Engineer: The target is a peptidoglycan-binding protein from an unclassified Streptomyces, with this sequence: MNARKRIALAATTAALGAGIAVGPAVSSFAASTQDATAHAVGVTQAPSSQDTWTCGYYSGHKTLKYGSRGNAVKEAQCLLKYHWKTPKGKRLSVDGKYGPGTTAAVREFQRRVNHNQHAHISVDGVVGPATWKWLRY

The starting nanobody, numbered sequentially along its chain, is: QVQLQESGGGLVQAGGSLRLSCAASGFTISDYPMGWYRQAPGKEREFVAAIFEEDVTSYADSVKGRFTISRDNAKNTVYLQMNSLKPEDTAVYYCAARSRDIDLMKQYWGQGTQVTVSS

Predicted starting complex, target first:
């Protein structure tokens, strides 16, 4: 319901690019590659595995919290800083050290997702499976 | 209206190169995460490469060292340079843009361009 729009809504309907009608086991995804239709696009479910974004530091789902270190922390920090660019996220260093700044940025992300997408994820500053799915959406 | 148009696909011999282009309209690419995905017949669509703010880039393991994503903000165009192509790179390649606006959570897709790598 936010009136703030960056880009005009795309009114282009089903553009069935060359060869899209191929996926036998993936018809649910191949047929839906045209998510440009603004009126129908879902915001209530966890993202699908085909549409995930990554900074390339880590592809797993380990739990991150205050005191965590390493490439998985860099992944979460990079996604907050560069992919989502949230107010607290954009101030992060991608240093692989899960400190107070990272904790606050994760809580901010969790609150914003809950508010805007009705996701009902824990706002605990801990990157668990649900938070990983939203970070990579 | 946001539109993404891919081009540059085609038939190429293994070991060859192609450069894909994604021309964007209706928004400024420097304001958006941009990426490439691909889908081979009978497989799920998979991540290939992304370019983020400050030209931070990432790649799927299967293409690291062979593919390079880049952009030209003056032409509002994203590129995927694909070198040392293999038959398993055969797929339809899609350009994608991700809205950073958490309120919208939109992902935009192009129509796709076919890349076929013959052995």
């Amino acid at each position: 319901m936010n009136a703030r729009k960056r880009i005009a809504l795309a009114a282009t309907t089903a553009a069935l690019g060359a060869g899209i009608a191929v996926g036998p086991a993936v018809s649910s995804f191949a047929a839906s590659t045209q998510d440009a239709t603004a009126h129908a696009v879902g915001v209530t479910q966890a993202p699908s595995s085909q549409d995930t974004w990554t900074c390339g530091y880590y592809s797993g789902h380990k739990t991150l919290k205050y005191g965590s270190r390493g490439n998985a922390v860099k992944e979460a920090q990079c996604l907050l800083k560069y992919h989502w660019k949230t107010p607290k996220g954009k101030r992060l260093s991608v240093d692989g050290k899960y400190g107070p700044g990272t904790t606050a940025a994760v809580r901010e992300f969790q609150r914003r997702v809950n508010h805007n997408q009705h996701a009902h994820i824990s706002v605990d500053g801990v990157v668990g499976p649900a938070t990983w799915k939203w970070l990579r959406y | 209206q946001v539109q993404l148009q891919e081009s540059g696909g085609g038939l190429v011999q293994a070991g060859g190169s192609l450069r894909l282009s994604c021309a964007a309209s209706g928004f400024t690419i420097s304001d958006y995460p941009m990426g490439w995905y691909r889908q081979a017949p009978g497989k799920e669509r998979e991540f290939v490469a992304a370019i983020f703010e400050e030209d931070v880039t990432s790649y799927a393991d299967s293409v690291k060292g062979r593919f390079t994503i880049s952009r030209d903000n003056a032409k509002n165009t994203v590129y995927l340079q694909m070198n040392s192509l293999k038959p398993e790179d055969t797929a339809v390649y899609y350009c994608a843009a991700r809205s950073r606006d958490i309120d919208l959570m939109k992902q935009y897709w192009g129509q796709g361009t076919q890349v076929t790598v013959s052995s």

Analyst: All structures and binding effects here are computed predictions, with no experimental measurements behind them.

Engineer: The first trial pairs G35D in CDR1 with E54V in CDR2. What happens?

Analyst: Computed binding goes down sharply, so the starting design remains the incumbent. Binder Gly35 grazes target Trp53, while binder Glu54 packs against and hydrogen-bonds to target Tyr82. Aspartate may crowd the tryptophan, and valine's side chain cannot hydrogen-bond, but the variant has no reliable pose to confirm either explanation.

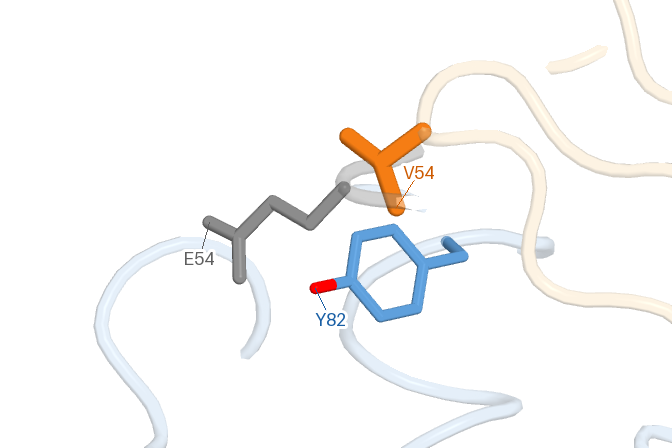
E54V is shown near target Tyr82, with the old side chain gray, the new one orange and the target blue. Only one of the repeated predictions is pictured each time, with dashes for its possible hydrogen bonds; the text goes by what most predictions agree on, which may be fewer bonds.

Engineer: What about Y32A in CDR1 with A96Y in CDR3?

Analyst: The pair is expected to hurt and is dropped. Binder position 32 has no stable target contact either way. At 96, tyrosine presses against target Trp53, which alanine only brushes. Its bulk may displace the binder framework: the pose moves, Tyr37 loses its hydrogen bond to target Trp53, and Arg45 its salt bridge to target Asp51.

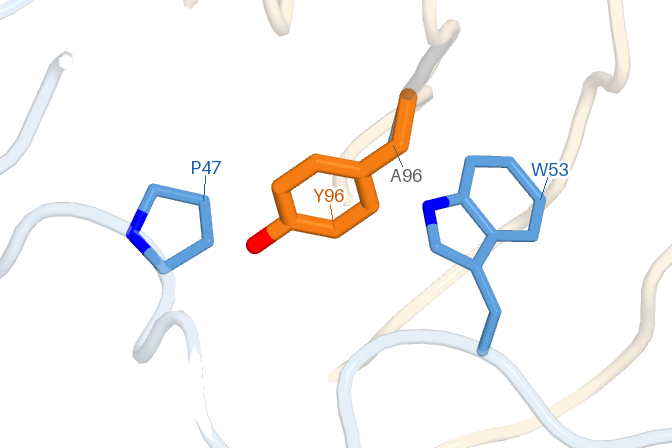
A96Y appears with target Pro47 and Trp53, the old binder overlaid on the new pose.

Engineer: How do E53D in CDR2 and D101S in CDR3 fare?

Analyst: They are predicted to strengthen binding, and both carry forward. The shorter binder Asp53 keeps the salt bridge to target Lys85 and adds packing against target Tyr82, although binder Tyr37 loses its hydrogen bond to target Trp53. Binder position 101 makes no lasting contact before or after, but removing its charge could also contribute.

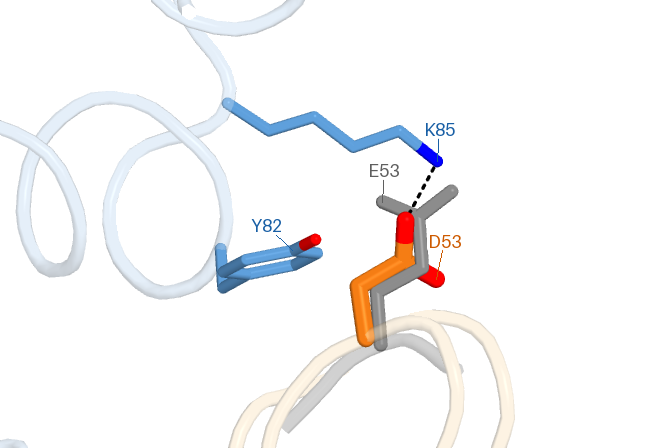
E53D is shown beside target Tyr82 and Lys85.

Engineer: And E54T with S58T, both in CDR2?

Analyst: The predicted effect is strongly negative, so neither is kept. In the incumbent, Glu54 rests against target Tyr82, and Ser58 hydrogen-bonds to the backbone of target Thr54 while touching Cys55. A branched threonine might fit poorly so near that backbone, but the variant cannot be placed with confidence.

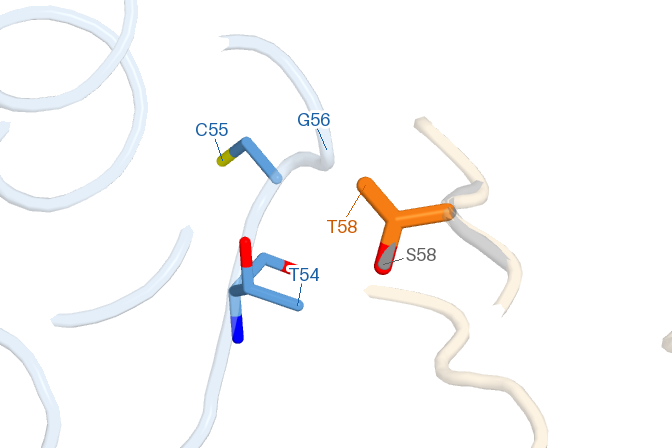
S58T appears with target Thr54, Cys55 and Gly56, the variant overlaid on the earlier pose.

Engineer: What follows from A50S and D53E in CDR2?

Analyst: This variant is predicted to bind far worse and is set aside. Binder Ser50 keeps alanine's contact with target Trp53 and adds a hydrogen bond to the target Thr54 backbone. Binder Glu53 retains the salt bridge to target Lys85 but gives up packing on Tyr82. Binder Pro33, Tyr37 and Phe52 also lose contacts, suggesting that the shifted pose costs more than the new bond repays.

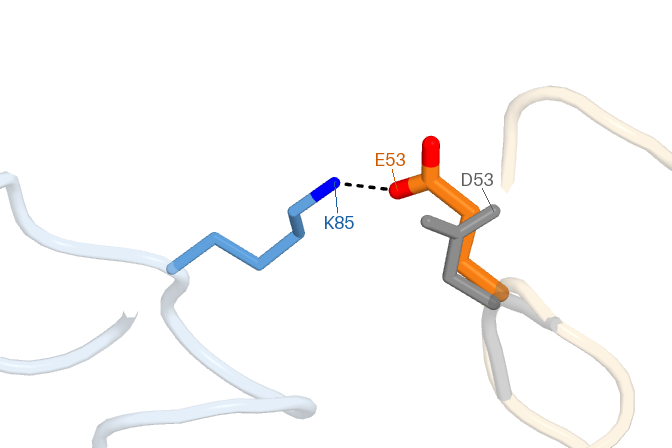
D53E is drawn with target Lys85, the old binder overlaid on the new pose.

Engineer: Suppose D53E comes with D103E in CDR3?

Analyst: Computed binding goes up, making this the incumbent. The direct contacts do not explain it: binder Glu53 loses the salt bridge to target Lys85 and only skims Tyr82, while binder position 103 goes from brushing target Asn116 to brushing Gln117 too. The gain may come from binder Arg100, which now hydrogen-bonds to the target backbone at Lys81 and Tyr82 and escapes the like charge of Lys85.

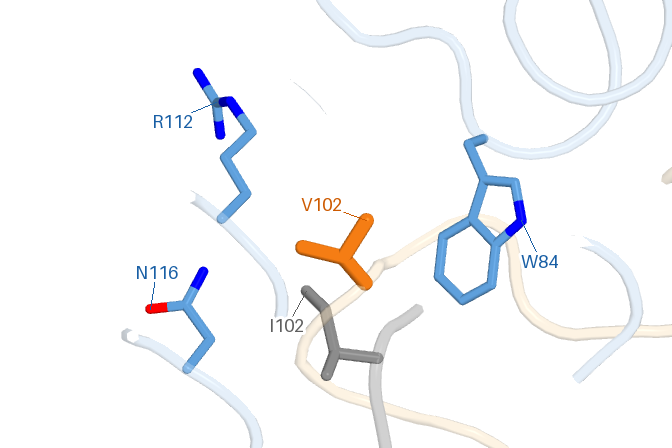
I102V, one of the next trial's replacements, is shown with target Trp84, Arg112 and Asn116.

Engineer: Taking the design from just before that pair, what do G35N in CDR1 and I102V in CDR3 do?

Analyst: They are predicted to weaken its binding greatly, and neither carries forward. Asparagine adds bulk where binder Gly35 grazes target Trp53, and valine shortens binder Ile102, which lies against target Arg112. No trustworthy pose emerges, so the cause is uncertain. The design with D53E and D103E stays the incumbent.

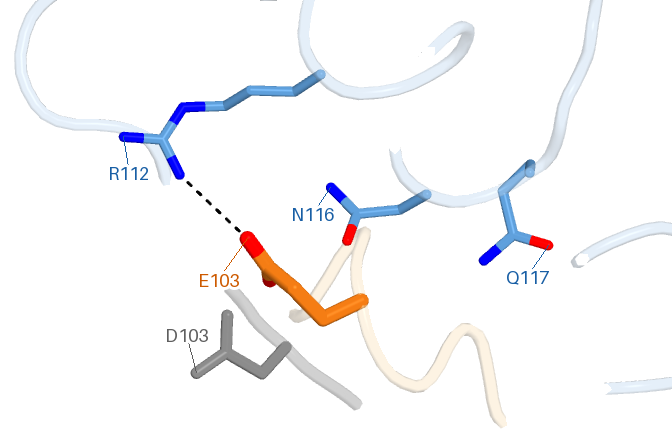
The incumbent's D103E is shown with target Arg112, Asn116 and Gln117.

Engineer: What about V56F in CDR2 with A96I in CDR3?

Analyst: The predicted effect is negative, and the incumbent stays. Binder Phe56 trades valine's contact with target Tyr82 for Cys55, Tyr57 and Cys78. Binder Ile96 meets target Trp53 more fully than alanine, but binder Gln107 stops packing against that ring. Both enlargements at 96 accompany a decline, which suggests limited room.

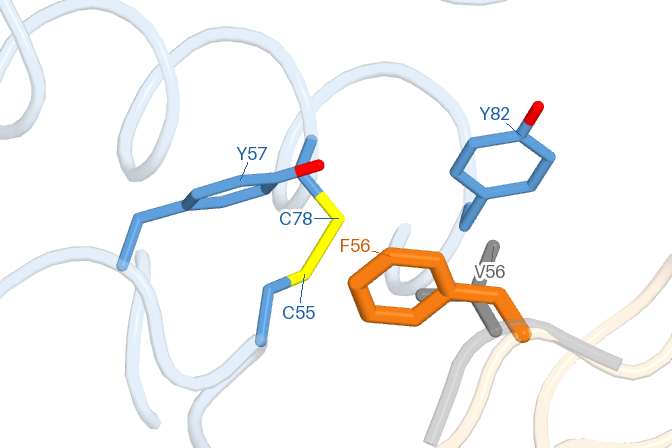
V56F is shown among target Cys55, Tyr57, Cys78 and Tyr82.

Engineer: How do E54D in CDR2 and R98K in CDR3 compare?

Analyst: Computed binding goes down steeply, so both are discarded. Binder Asp54 lacks glutamate's hydrogen bond to target Tyr82 and hardly reaches it. Binder Lys98 keeps the bond to the target Tyr137 backbone but loses contact with Trp84, and binder Arg100 sheds contacts too. With both charges preserved, reach and shape probably matter.

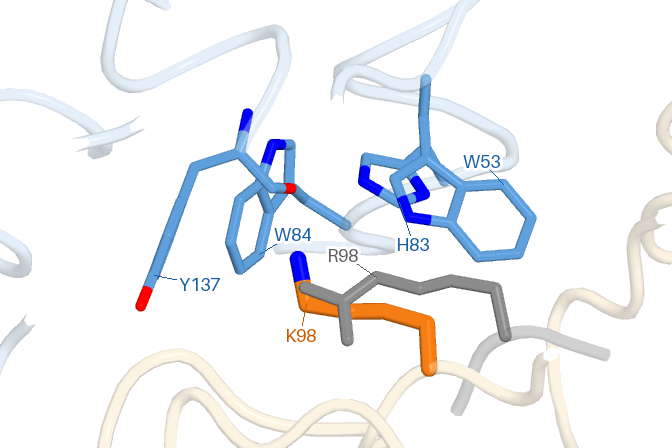
R98K appears with target Trp53, His83, Trp84 and Tyr137.

Engineer: And P33N in CDR1 with E53D in CDR2?

Analyst: Together they are expected to help, and both enter the incumbent. Binder Pro33 only packs against target Trp53, whereas Asn33 also reaches target His83, hydrogen-bonding to its side chain and backbone. Binder Asp53 regains packing on target Tyr82 and the Lys85 salt bridge. These gains seem to outweigh the backbone bonds that binder Arg100 loses, though neither replacement can claim sole credit.

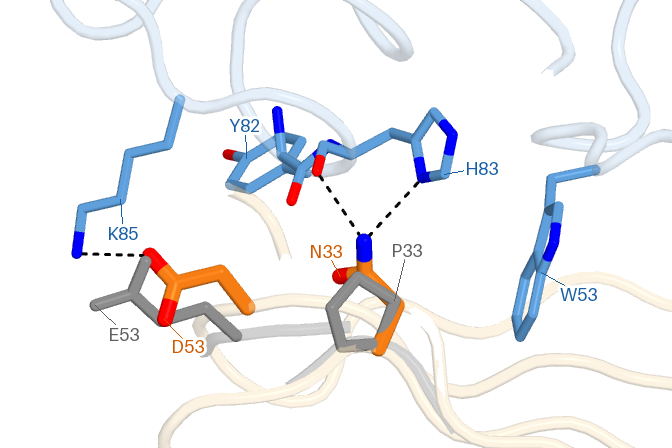
P33N and E53D appear with target Trp53, Tyr82, His83 and Lys85, the old binder overlaid on the new pose.

Engineer: What happens with N33S in CDR1 and L104D in CDR3?

Analyst: The variant is predicted to bind better and becomes the incumbent. The smaller binder Ser33 preserves the hydrogen bonds to target His83. Binder Asp104 just brushes target Gln117, where leucine has no steady partner. In the shifted pose, binder Asp53 and Arg100 form backbone-to-backbone bonds with target Tyr82 and Lys85 respectively, which may more than offset the lost Lys85 salt bridge.

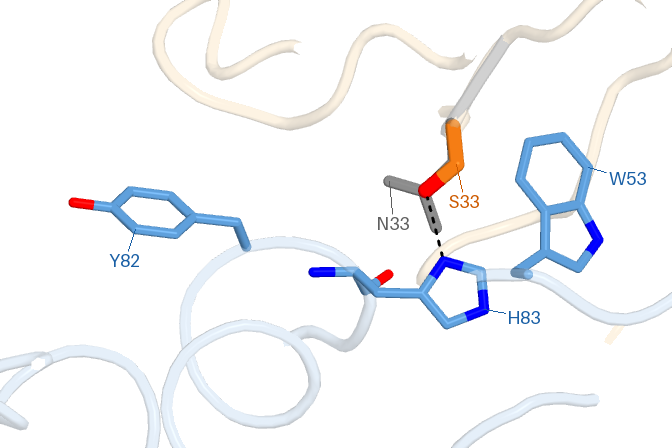
N33S is drawn with target Trp53, Tyr82 and His83, the old binder overlaid on the new pose.

Engineer: How about S58R in CDR2 with R98Q in CDR3?

Analyst: That is predicted to weaken binding and is not kept. Binder Arg58 exchanges serine's bond to the target Thr54 backbone for bonds to target Cys55 and Tyr57. Binder Gln98 loses arginine's contact with target Trp84 and its bond to the Tyr137 backbone. The salt bridge between binder Arg45 and target Asp51 also breaks, so the new bonds apparently fail to compensate.

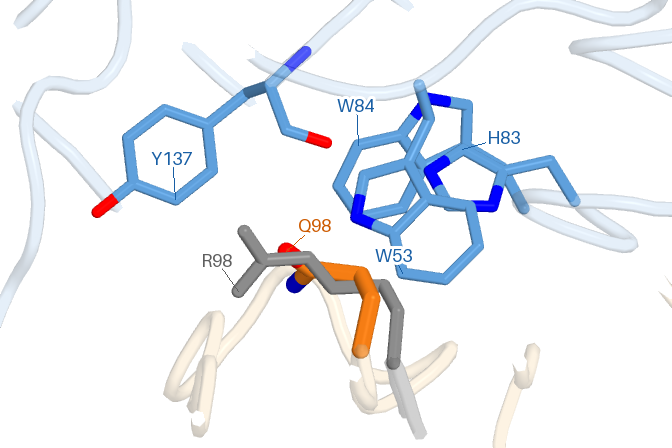
R98Q is shown with target Trp53, His83, Trp84 and Tyr137.

Engineer: What do D53S in CDR2 and D104S in CDR3 do?

Analyst: Computed binding is essentially unchanged, and the incumbent stays. Binder Ser53 keeps the backbone-to-backbone bond with target Tyr82 and swaps packing for another bond to that backbone. Binder Ser104 grazes target Gln117 as aspartate does. Neither negative charge seems essential here.

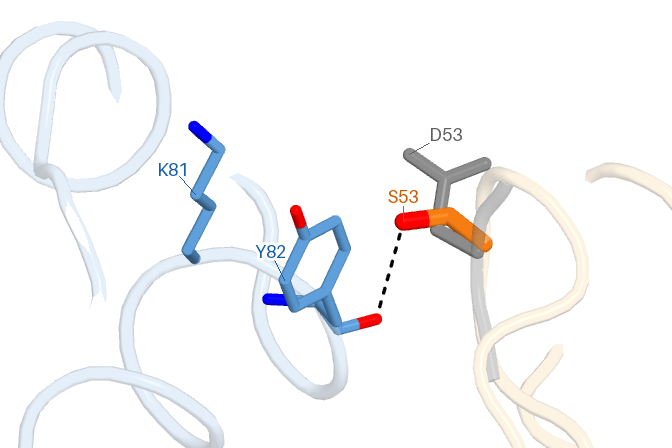
D53S appears beside target Lys81 and Tyr82.

Engineer: And V56M with S58E, both in CDR2?

Analyst: They are expected to hurt considerably and are dropped. Binder Met56 keeps contact with target Tyr82 and adds Cys55 and Cys78. Binder Glu58 lies against target Cys55 and Gly56 but lacks serine's bond to the Thr54 backbone. Every replacement of binder Ser58 accompanies a decline, hinting at a close fit, although none is tested alone.

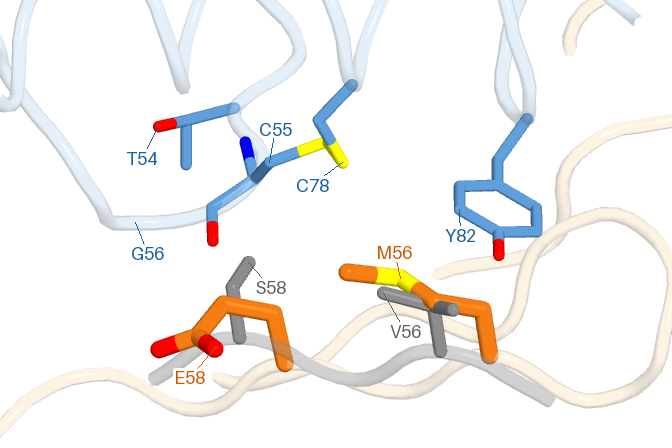
S58E and V56M are shown with target Thr54, Cys55, Gly56, Cys78 and Tyr82.

Engineer: What about F52N in CDR2 with S99P in CDR3?

Analyst: The predicted effect is large and negative, so the incumbent holds. Binder Phe52 spans target Trp53, Thr54, Cys55, Tyr82 and His83, whereas asparagine packs only against Trp53 and bonds to the Tyr82 backbone. Binder Pro99 turns a glancing contact into packing on target Trp84 and Tyr137. Losing the aromatic ring is a plausible cause, but proline may also distort its loop.

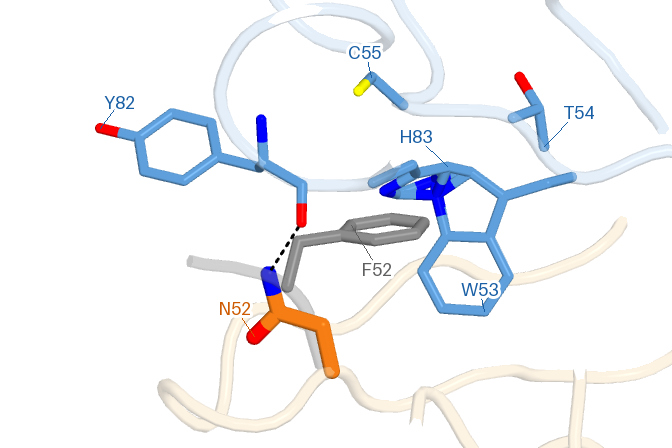
F52N is drawn with target Trp53, Thr54, Cys55, Tyr82 and His83.

Engineer: How do S33P in CDR1 and F52Y in CDR2 fare?

Analyst: This variant is predicted to bind much worse, and neither replacement stays. Binder Tyr52 keeps phenylalanine's contacts and adds a bond to the target Thr54 backbone. Binder Pro33 touches target Trp53 and His83 but loses serine's hydrogen bonds, and the backbone-to-backbone bonds with target Tyr82 and Lys85 disappear. Either proline or the added hydroxyl could be responsible.

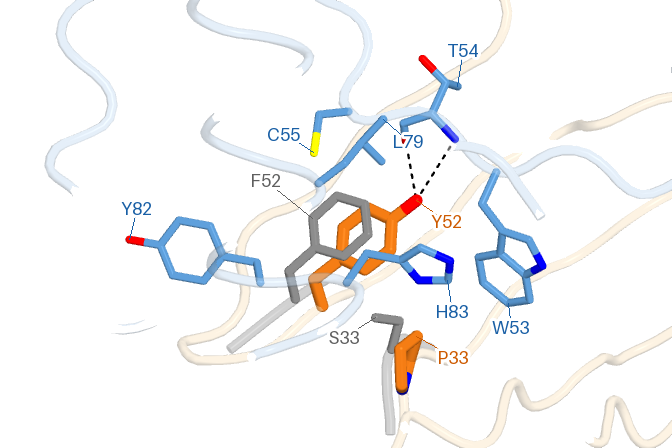
F52Y and S33P appear with target Trp53, Thr54, Cys55, Leu79, Tyr82 and His83.

Engineer: Which design ranks highest overall?

Analyst: The incumbent, carrying P33S, E53D, D101S, D103E and L104D, is predicted to bind far better than the start, with a confidently modelled interface: QVQLQESGGGLVQAGGSLRLSCAASGFTISDYSMGWYRQAPGKEREFVAAIFDEDVTSYADSVKGRFTISRDNAKNTVYLQMNSLKPEDTAVYYCAARSRSIEDMKQYWGQGTQVTVSS

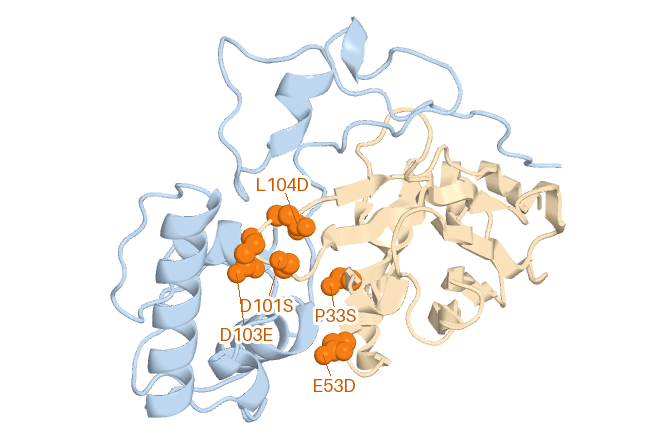
The whole complex shows the target in pale blue and the binder in pale orange, with side chains that differ from the start as orange spheres.

Engineer: What does this target want from a binder?

Analyst: The predictions favor covering its aromatic residues while hydrogen-bonding to the nearby backbone. On the binder, that means phenylalanine at 52 across target Trp53, Tyr82 and His83, a small polar residue at 33 for target His83, serine at 58 for the target Thr54 backbone, and Glu54 and Val56 against target Tyr82.

In CDR3, they favor Arg98 reaching target Trp84 and Tyr137, with Arg100 bonding along the target backbone. Binder Ile102 and Met105 supply hydrophobic packing around target Trp84, while binder Glu103 and framework Arg45 pair with target Arg112 and Asp51 respectively.

Binder positions 53 and 104 look more tolerant. The predictions disfavor enlarging binder positions 35, 50, 56, 58 or 96, shortening 54 or 98, and gaining a hydrogen bond at the expense of surrounding contacts. Because the replacements come in pairs, each single-position preference remains an inference.